The target is a YozE SAM-like domain-containing protein from Microbacteriaceae.

Target sequence: MTATATFPHWLSEQKGRDDEVGAFAADIAAAGDFPDSGGKPIFDGYFENASPEEKARYDRAWSEFTASAQPSPTSDRPEGFGG

Starting nanobody, numbered sequentially along the chain: QVQLQESGGGLVQAGGSLRLSCAASGSISSSSPGGWYRQAPGKEREFVATISSRGETDYADSVKGRFTISRDNAKNTVYLQMNSLKPEDTAVYYCAVYEPKKGGSYGFREYWGQGTQVTVSS

Backbone model:
Amino acid sequence: MTATATFPHWLSEQKGRDDEVGAFAADIAAAGDFPDSGGKPIFDGYFENASPEEKARYDRAWSEFTASAQPSPTSDRPEGFGG
Amino acid sequence: QVQLQESGGGLVQAGGSLRLSCAASGSISSSSPGGWYRQAPGKEREFVATISSRGETDYADSVKGRFTISRDNAKNTVYLQMNSLKPEDTAVYYCAVYEPKKGGSYGFREYWGQGTQVTVSS
Repeated sequence: MTATATFPHWLSEQKGRDDEVGAFAADIAAAGDFPDSGGKPIFDGYFENASPEEKARYDRAWSEFTASAQPSPTSDRPEGFGG
Repeated sequence: QVQLQESGGGLVQAGGSLRLSCAASGSISSSSPGGWYRQAPGKEREFVATISSRGETDYADSVKGRFTISRDNAKNTVYLQMNSLKPEDTAVYYCAVYEPKKGGSYGFREYWGQGTQVTVSS
């Protein structure tokens, strides 16, 4: 059940937070059309024409996602789940 | 109106190679992000490979090192080179193009091809 290594799934779990990432997650969930797969090449494209403010919100969320998805310092996860 | 036409599918023996092409027609931007997805009978559609407007790529783990996505913006075409094919690669392969919405908003218009069958015999 720790196969939450995709950005869309991770983001959907952030909706309850009381910070900027939580607000962003809620807005994307309400939009209802964020792609569920395809990786960063596709996710970047979703925001390609968005305002600089919205791009910054995405960049922040992406940075948190990549930090949270990286292997633990103890490296106890299989490599395929570290993405 | 935009149409996507896949080609290059077919029957191939395990270990063989195929090159899929996805040509877009209509007014779609030649640099729109694109990708390939596949669906085997009885399975969910899965992401295979994608390429960004800037040429950055991503791959499903199951195809890394064997498949290469690329594109030719002058021909408005996205390619998938599939090497070292395995029977588990058997599926209908769909190309997708994600046209970013205009006007300072986020979102896509998604366009999908009709699919091309790839069958890998053991």

All structures and outcomes described here are computational predictions, not measurements.

The first round edits Thr50 to Leu in the binder's CDR2, and the modelled interaction gets weaker. Threonine donates a hydrogen bond to the backbone of the target's Gly38 and rests against both Gly38 and Ile42. Leucine keeps only the Ile42 contact, probably because it is longer and has no hydroxyl to offer the backbone. The starting design remains the baseline.

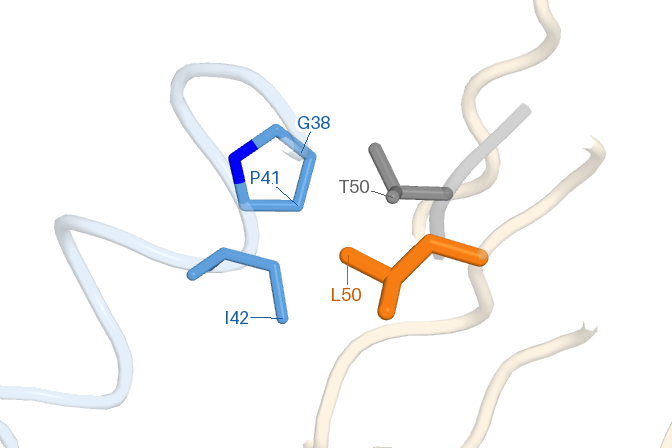
Thr50 to Leu beside the target's Gly38, Pro41 and Ile42, with the old side chain in gray, the new one in orange and target residues in blue. Each close-up shows one of several predicted models, with close polar atoms joined by dashes; the discussion ignores those that don't recur across predictions.

Gly107 to Phe, in CDR3, gives a far poorer predicted binder. The glycine forms a main-chain hydrogen bond with the target's Tyr46, whereas the variant cannot be placed on the target with confidence. Where two backbones come this close, there is plausibly no room for a ring.

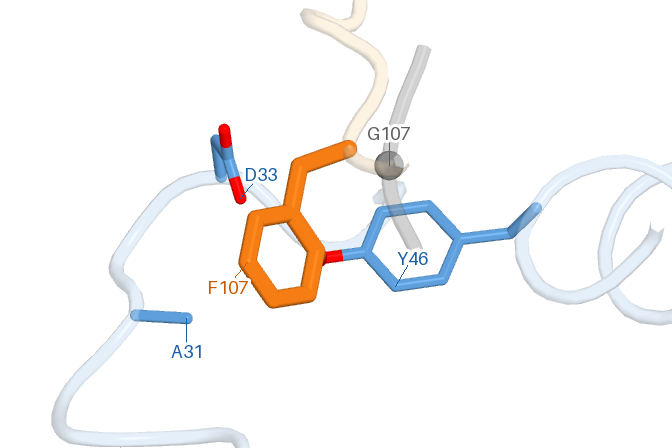
Gly107 to Phe with the target's Ala31, Asp33 and Tyr46.

Combining Ser52 to Arg in CDR2 with Tyr98 to Val in CDR3 ranks much lower. In the baseline, Ser52 lies against the target's Pro41 and Tyr98 against its Ile42. The variant has no reliable pose, and either crowding at the first site or lost packing at the second could be responsible.

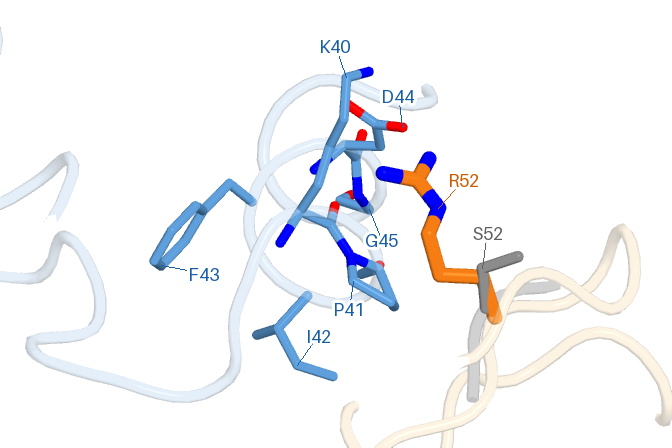
Ser52 to Arg, laid onto the earlier design's pose, with target residues Lys40 to Gly45.

Tyr106 to Asp together with Gly107 to Glu is predicted to be severely damaging. The binder's Tyr106 ordinarily contacts the target's Ile28, Tyr46, Phe47 and Glu54, next to the backbone bond made by Gly107. No dependable pose emerges. The edits remove a ring, fill the space at the glycine and bring negative charge to an acidic region, any of which might contribute.

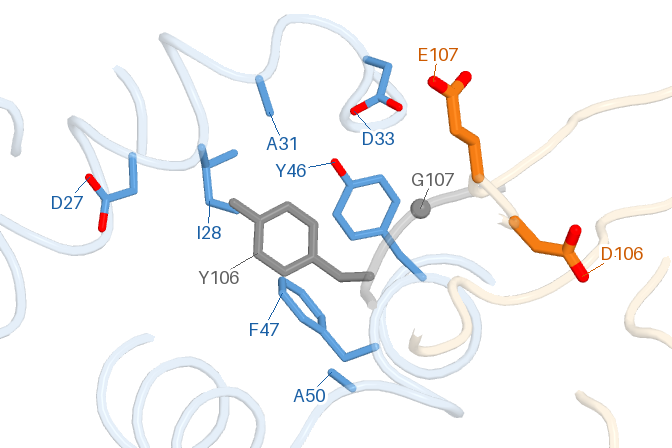
Tyr106 to Asp and Gly107 to Glu, laid onto the earlier design's pose, with target residues including Asp27, Asp33, Tyr46 and Phe47.

With Gly107 to Tyr, the modelled interaction becomes much weaker. As with phenylalanine, the backbone pairing with the target's Tyr46 gives way to an uncertain placement. The added hydroxyl makes no evident difference, which suggests that bulk is the difficulty.

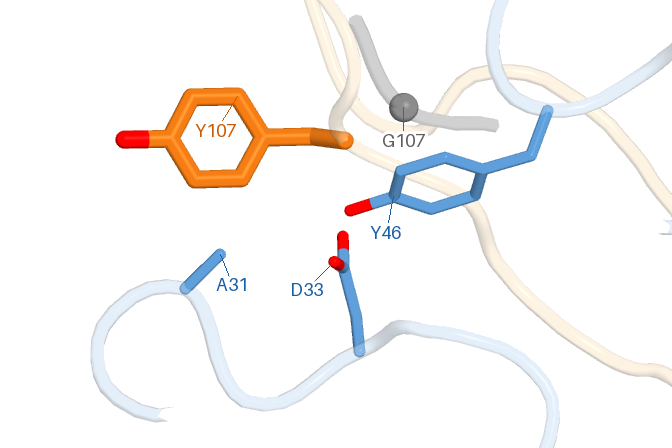
Gly107 to Tyr near the target's Ala31, Asp33 and Tyr46.

The next round pairs Thr50 to Val with Tyr98 to Val, and the variant ranks far lower. Valine resembles threonine in shape but cannot make its hydrogen bond to the target's Gly38, and it is much smaller than the tyrosine that meets Ile42. Without a trustworthy pose, or either edit made alone on this baseline, the two effects cannot be separated.

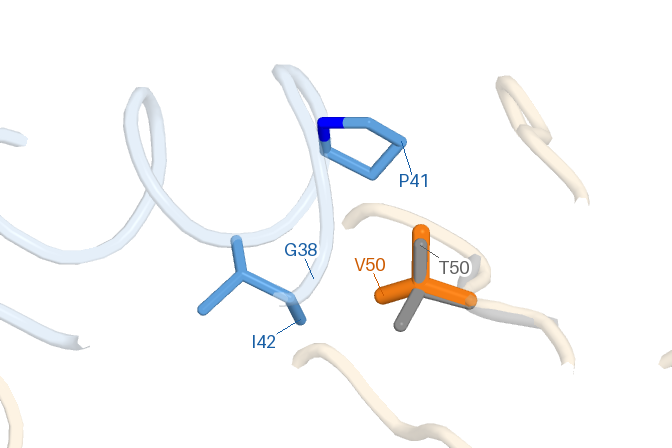
Thr50 to Val, laid onto the earlier design's pose, with the target's Gly38, Pro41 and Ile42.

Gly104 to Thr and Tyr106 to Lys, both in CDR3, are predicted to be tolerated, with essentially no change in rank. Position 104 only grazes the target, at Asn49, Ala50 and Ser51 before and at Asn49 afterwards. Lysine loses the contact with the target's Glu54 but still lies along Ile28, Tyr46 and Phe47, so a long aliphatic stem can apparently stand in for the ring. Neither edit is carried forward.

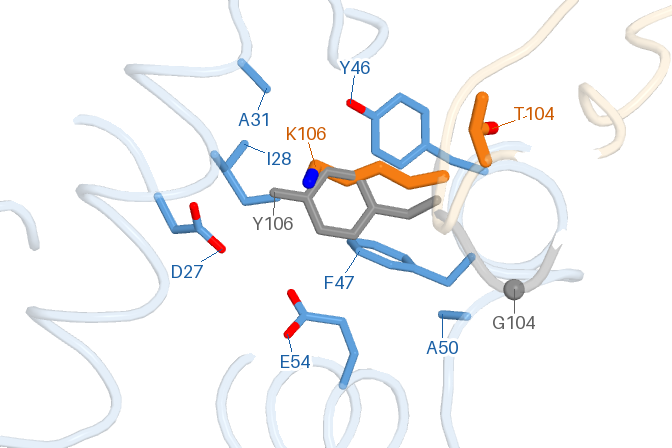
Tyr106 to Lys and Gly104 to Thr, with target residues including Ile28, Tyr46, Phe47 and Glu54.

Thr57 to Ser, in CDR2, leaves the modelled interaction about as strong as before. Both residues merely brush the target's Pro41, so the missing methyl group probably matters little. A backbone hydrogen bond appears between the binder's Gly104 and the target's Asn49, but it brings no clear gain, and the baseline stands.

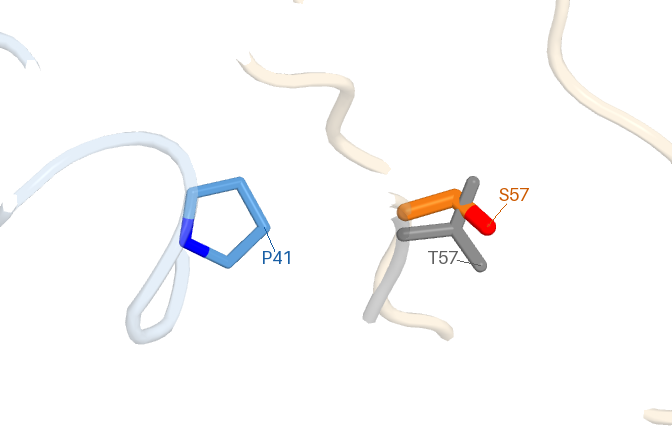
Thr57 to Ser beside the target's Pro41.

A much poorer predicted binder results from Ser52 to Val with Tyr98 to Asn. These edits put a branched side chain at the contact with the target's Pro41 and a short polar one at the contact with Ile42. Asparagine seems an unlikely partner for isoleucine, but the pose is too uncertain to locate the fault.

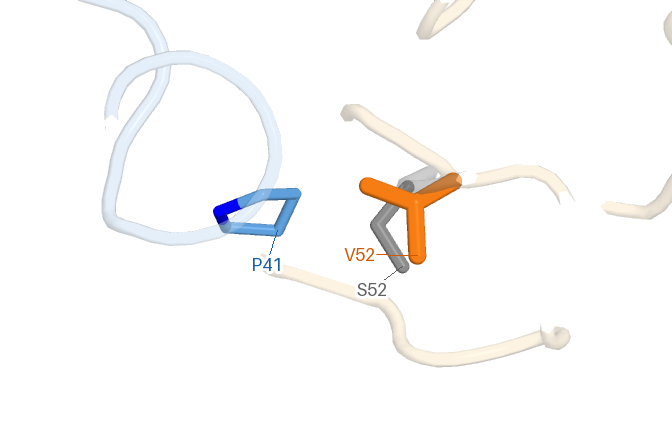
Ser52 to Val, laid onto the earlier design's pose, with the target's Pro41.

Ser52 to Ala, made alongside Gly107 to Phe, is predicted to be highly damaging. Neither the contact with the target's Pro41 nor the backbone bond to its Tyr46 can be assessed, as the complex is not confidently modelled. Phe107 had a similar effect alone, so this round says little about alanine at position 52.

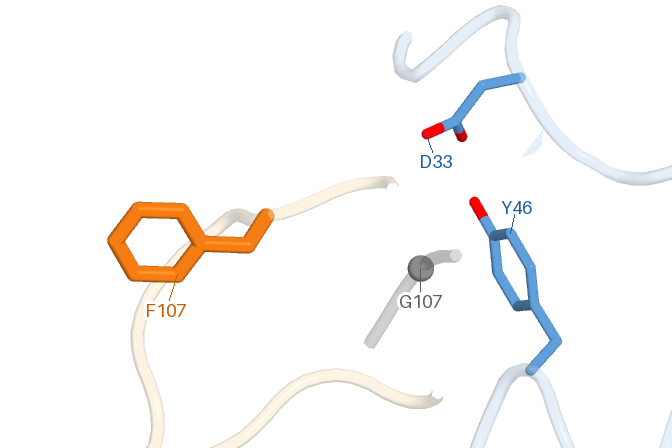
Gly107 to Phe, laid onto the earlier design's pose, with the target's Asp33 and Tyr46.

Thr50 to Met ranks lower than the baseline. The variant has no well-defined pose, and methionine, like leucine and valine, lacks the hydroxyl that bonds to the target's Gly38. That shared absence is a reasonable explanation, although the extra length may also count.

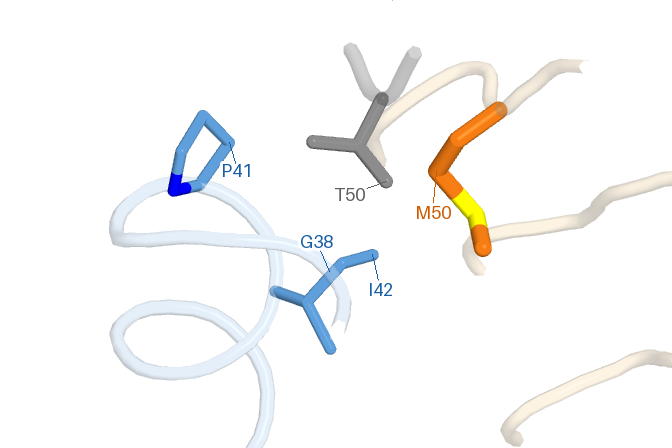
Thr50 to Met with the target's Gly38, Pro41 and Ile42.

When Thr50 to Met is joined by Phe108 to Tyr in CDR3, the modelled interaction is again weaker than the baseline's. This time there is a pose, in which Met50 touches the target's Gly38 and Ile42 without the hydrogen bond. Tyr108 keeps the phenylalanine's contacts with the target's Pro35, Ile42, Gly45 and Tyr46 and adds hydrogen bonds to the backbone of Ile42 and Tyr46. The binder's Gly104 also pairs with the target's Asn49. These gains seemingly fail to make up for the loss of threonine.

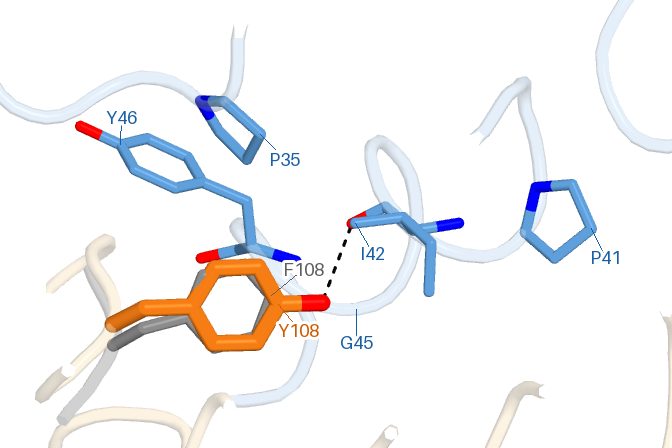
Phe108 to Tyr among the target's Pro35, Pro41, Ile42, Gly45 and Tyr46.

Tyr98 to Arg with Pro100 to Thr, both in CDR3, ranks far lower. The original residues meet the target's Ile42 and Glu48 respectively, while the variant finds no convincing position. A charge beside isoleucine may be unfavorable, and removing proline may loosen the loop, but this round isolates neither effect.

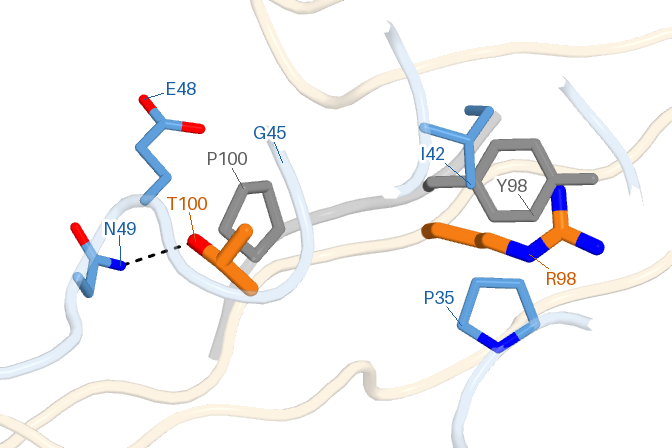
Pro100 to Thr and Tyr98 to Arg, with the target's Pro35, Ile42, Gly45, Glu48 and Asn49.

Tyr106 to Arg with Phe108 to Leu makes the modelled interaction stronger. Arginine gives up the contact with the target's Ile28, stays against Tyr46 and Phe47, and forms salt bridges with Asp27 and Glu54. Its long stem and charged tip appear well suited to an aromatic patch bordered by acids. Leucine retains the target's Gly45 and Tyr46 but no longer reaches Pro35 or Ile42.

The rest of the binder adjusts too: its Ser31 meets the target's Glu48, its Pro33 meets Ile42, and its Tyr37 hydrogen-bonds to Ser37, while its Lys101 loses a salt bridge with Asp33. The arginine's salt bridges are an attractive explanation for the gain, but neither edit is tested alone. Both enter the new baseline.

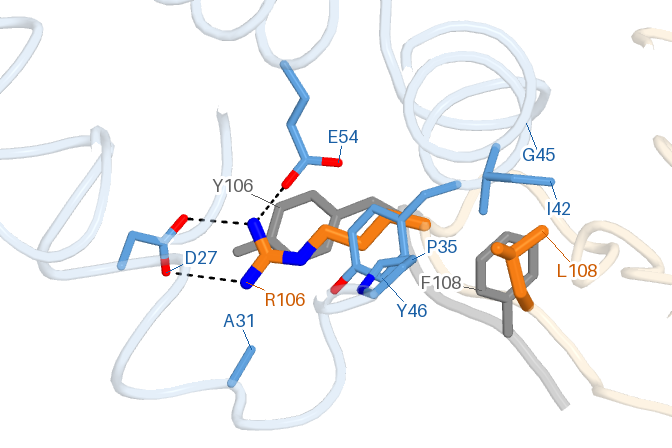
Tyr106 to Arg and Phe108 to Leu, with target residues including Asp27, Gly45, Tyr46 and Glu54.

Tyr98 to Phe yields a better predicted binder. The ring lies against the target's Ile42 as before, while the binder's Tyr37 loses its hydrogen bonds to the target's Ser37 and the backbone of Gly38. The contacts alone do not explain the gain, though a wholly nonpolar ring may be more comfortable beside isoleucine. Phe98 joins Arg106 and Leu108 in the baseline.

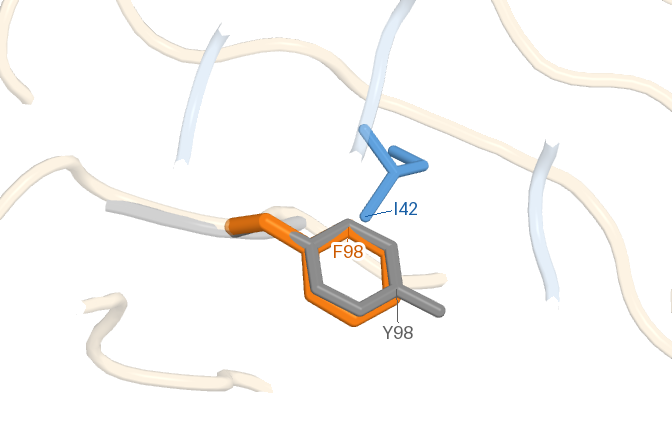
Tyr98 to Phe beside the target's Ile42.

Ile51 to Leu in CDR2 and Lys101 to Ser in CDR3 leave the rank about the same. Position 51 stays in marginal contact with the target's Pro41, and position 101 keeps its hydrogen bond to Asn49, which uses the binder's backbone and so needs no particular side chain. The binder's Ser53 gains a hydrogen bond to the target's Glu48, while its Ser31 loses contact with Glu48 and its Pro33 with Pro41 and Ile42. These shifts may offset one another, and the edits are not kept.

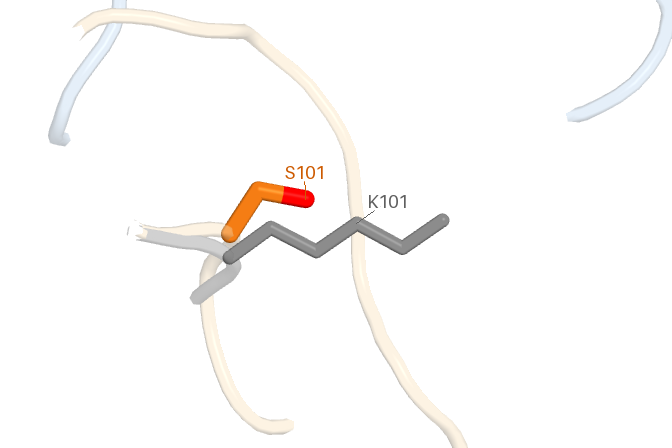
Lys101 to Ser, with no target residue close enough to be drawn.

Phe98 to Val is predicted to be damaging. Valine scarcely reaches the target's Ile42, and the binder's Ser31 and Pro33 lose their contacts with Glu48, Pro41 and Ile42. Those CDR1 contacts also disappeared in the previous round at no net cost, so the shortened side chain is the likelier cause. Being nonpolar appears insufficient without the reach of a ring.

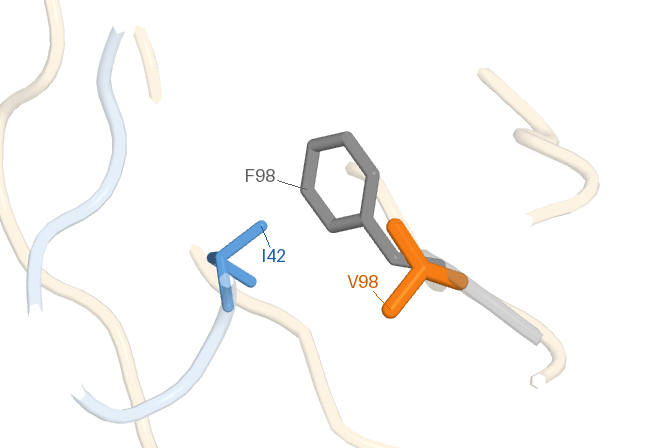
Phe98 to Val next to the target's Ile42.

With Phe98 to Pro, the design ranks much lower. Proline likewise makes only glancing contact with the target's Ile42, and the binder's Pro33 comes away from Pro41. The contacts do not show why it fares worse than valine, but proline also removes a backbone hydrogen-bond donor and may distort the base of CDR3.

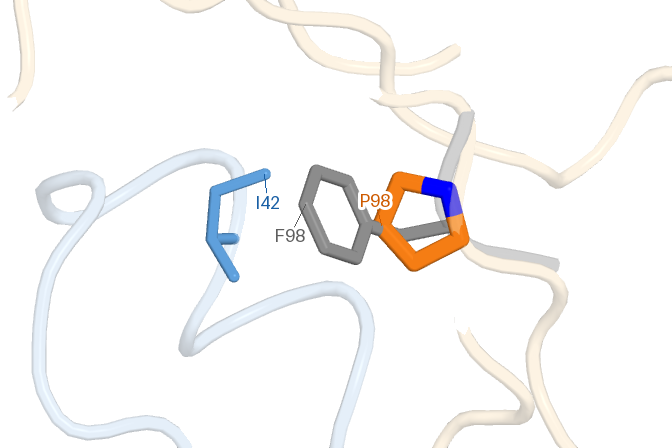
Phe98 to Pro with the target's Ile42.

The best design overall carries Tyr98 to Phe, Tyr106 to Arg and Phe108 to Leu. It is a far better predicted binder than the starting nanobody, and its interface is modelled with confidence.

Final sequence: QVQLQESGGGLVQAGGSLRLSCAASGSISSSSPGGWYRQAPGKEREFVATISSRGETDYADSVKGRFTISRDNAKNTVYLQMNSLKPEDTAVYYCAVFEPKKGGSRGLREYWGQGTQVTVSS

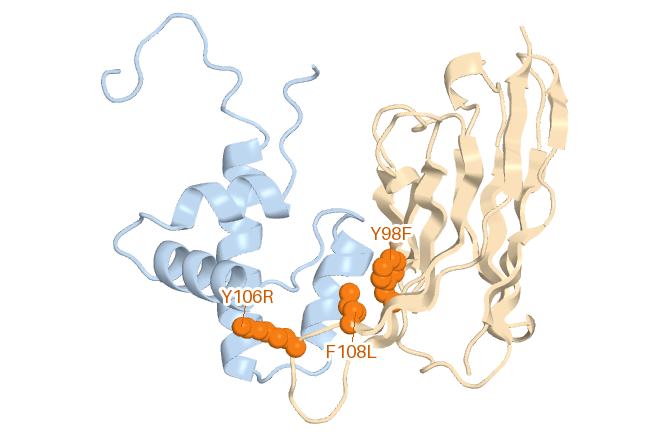
The final complex, with the target in pale blue, the binder in pale orange and the side chains that differ from the start as orange spheres.

Against this target, the predictions favor a binder that covers Pro41 and Ile42 and follows the same helix through Gly45, Tyr46 and Phe47. Binder position 98 does best with a ring against Ile42, preferably phenylalanine, and position 50 with threonine, which can bond to the backbone of the target's Gly38. Position 107 is best left as glycine, paired with the backbone of the target's Tyr46. Position 106 suits a long side chain over the target's Tyr46 and Phe47, with arginine also reaching Asp27 and Glu54, and leucine at 108 serves alongside it. The binder's Ser52 and Pro100 are prudent to keep, although they were only changed in combination, while positions 51, 57, 101 and 104 appear more permissive. The predictions argue against aromatic bulk at 107, acidic residues at 106 and 107 together, nonpolar replacements for Thr50, and short side chains at 98.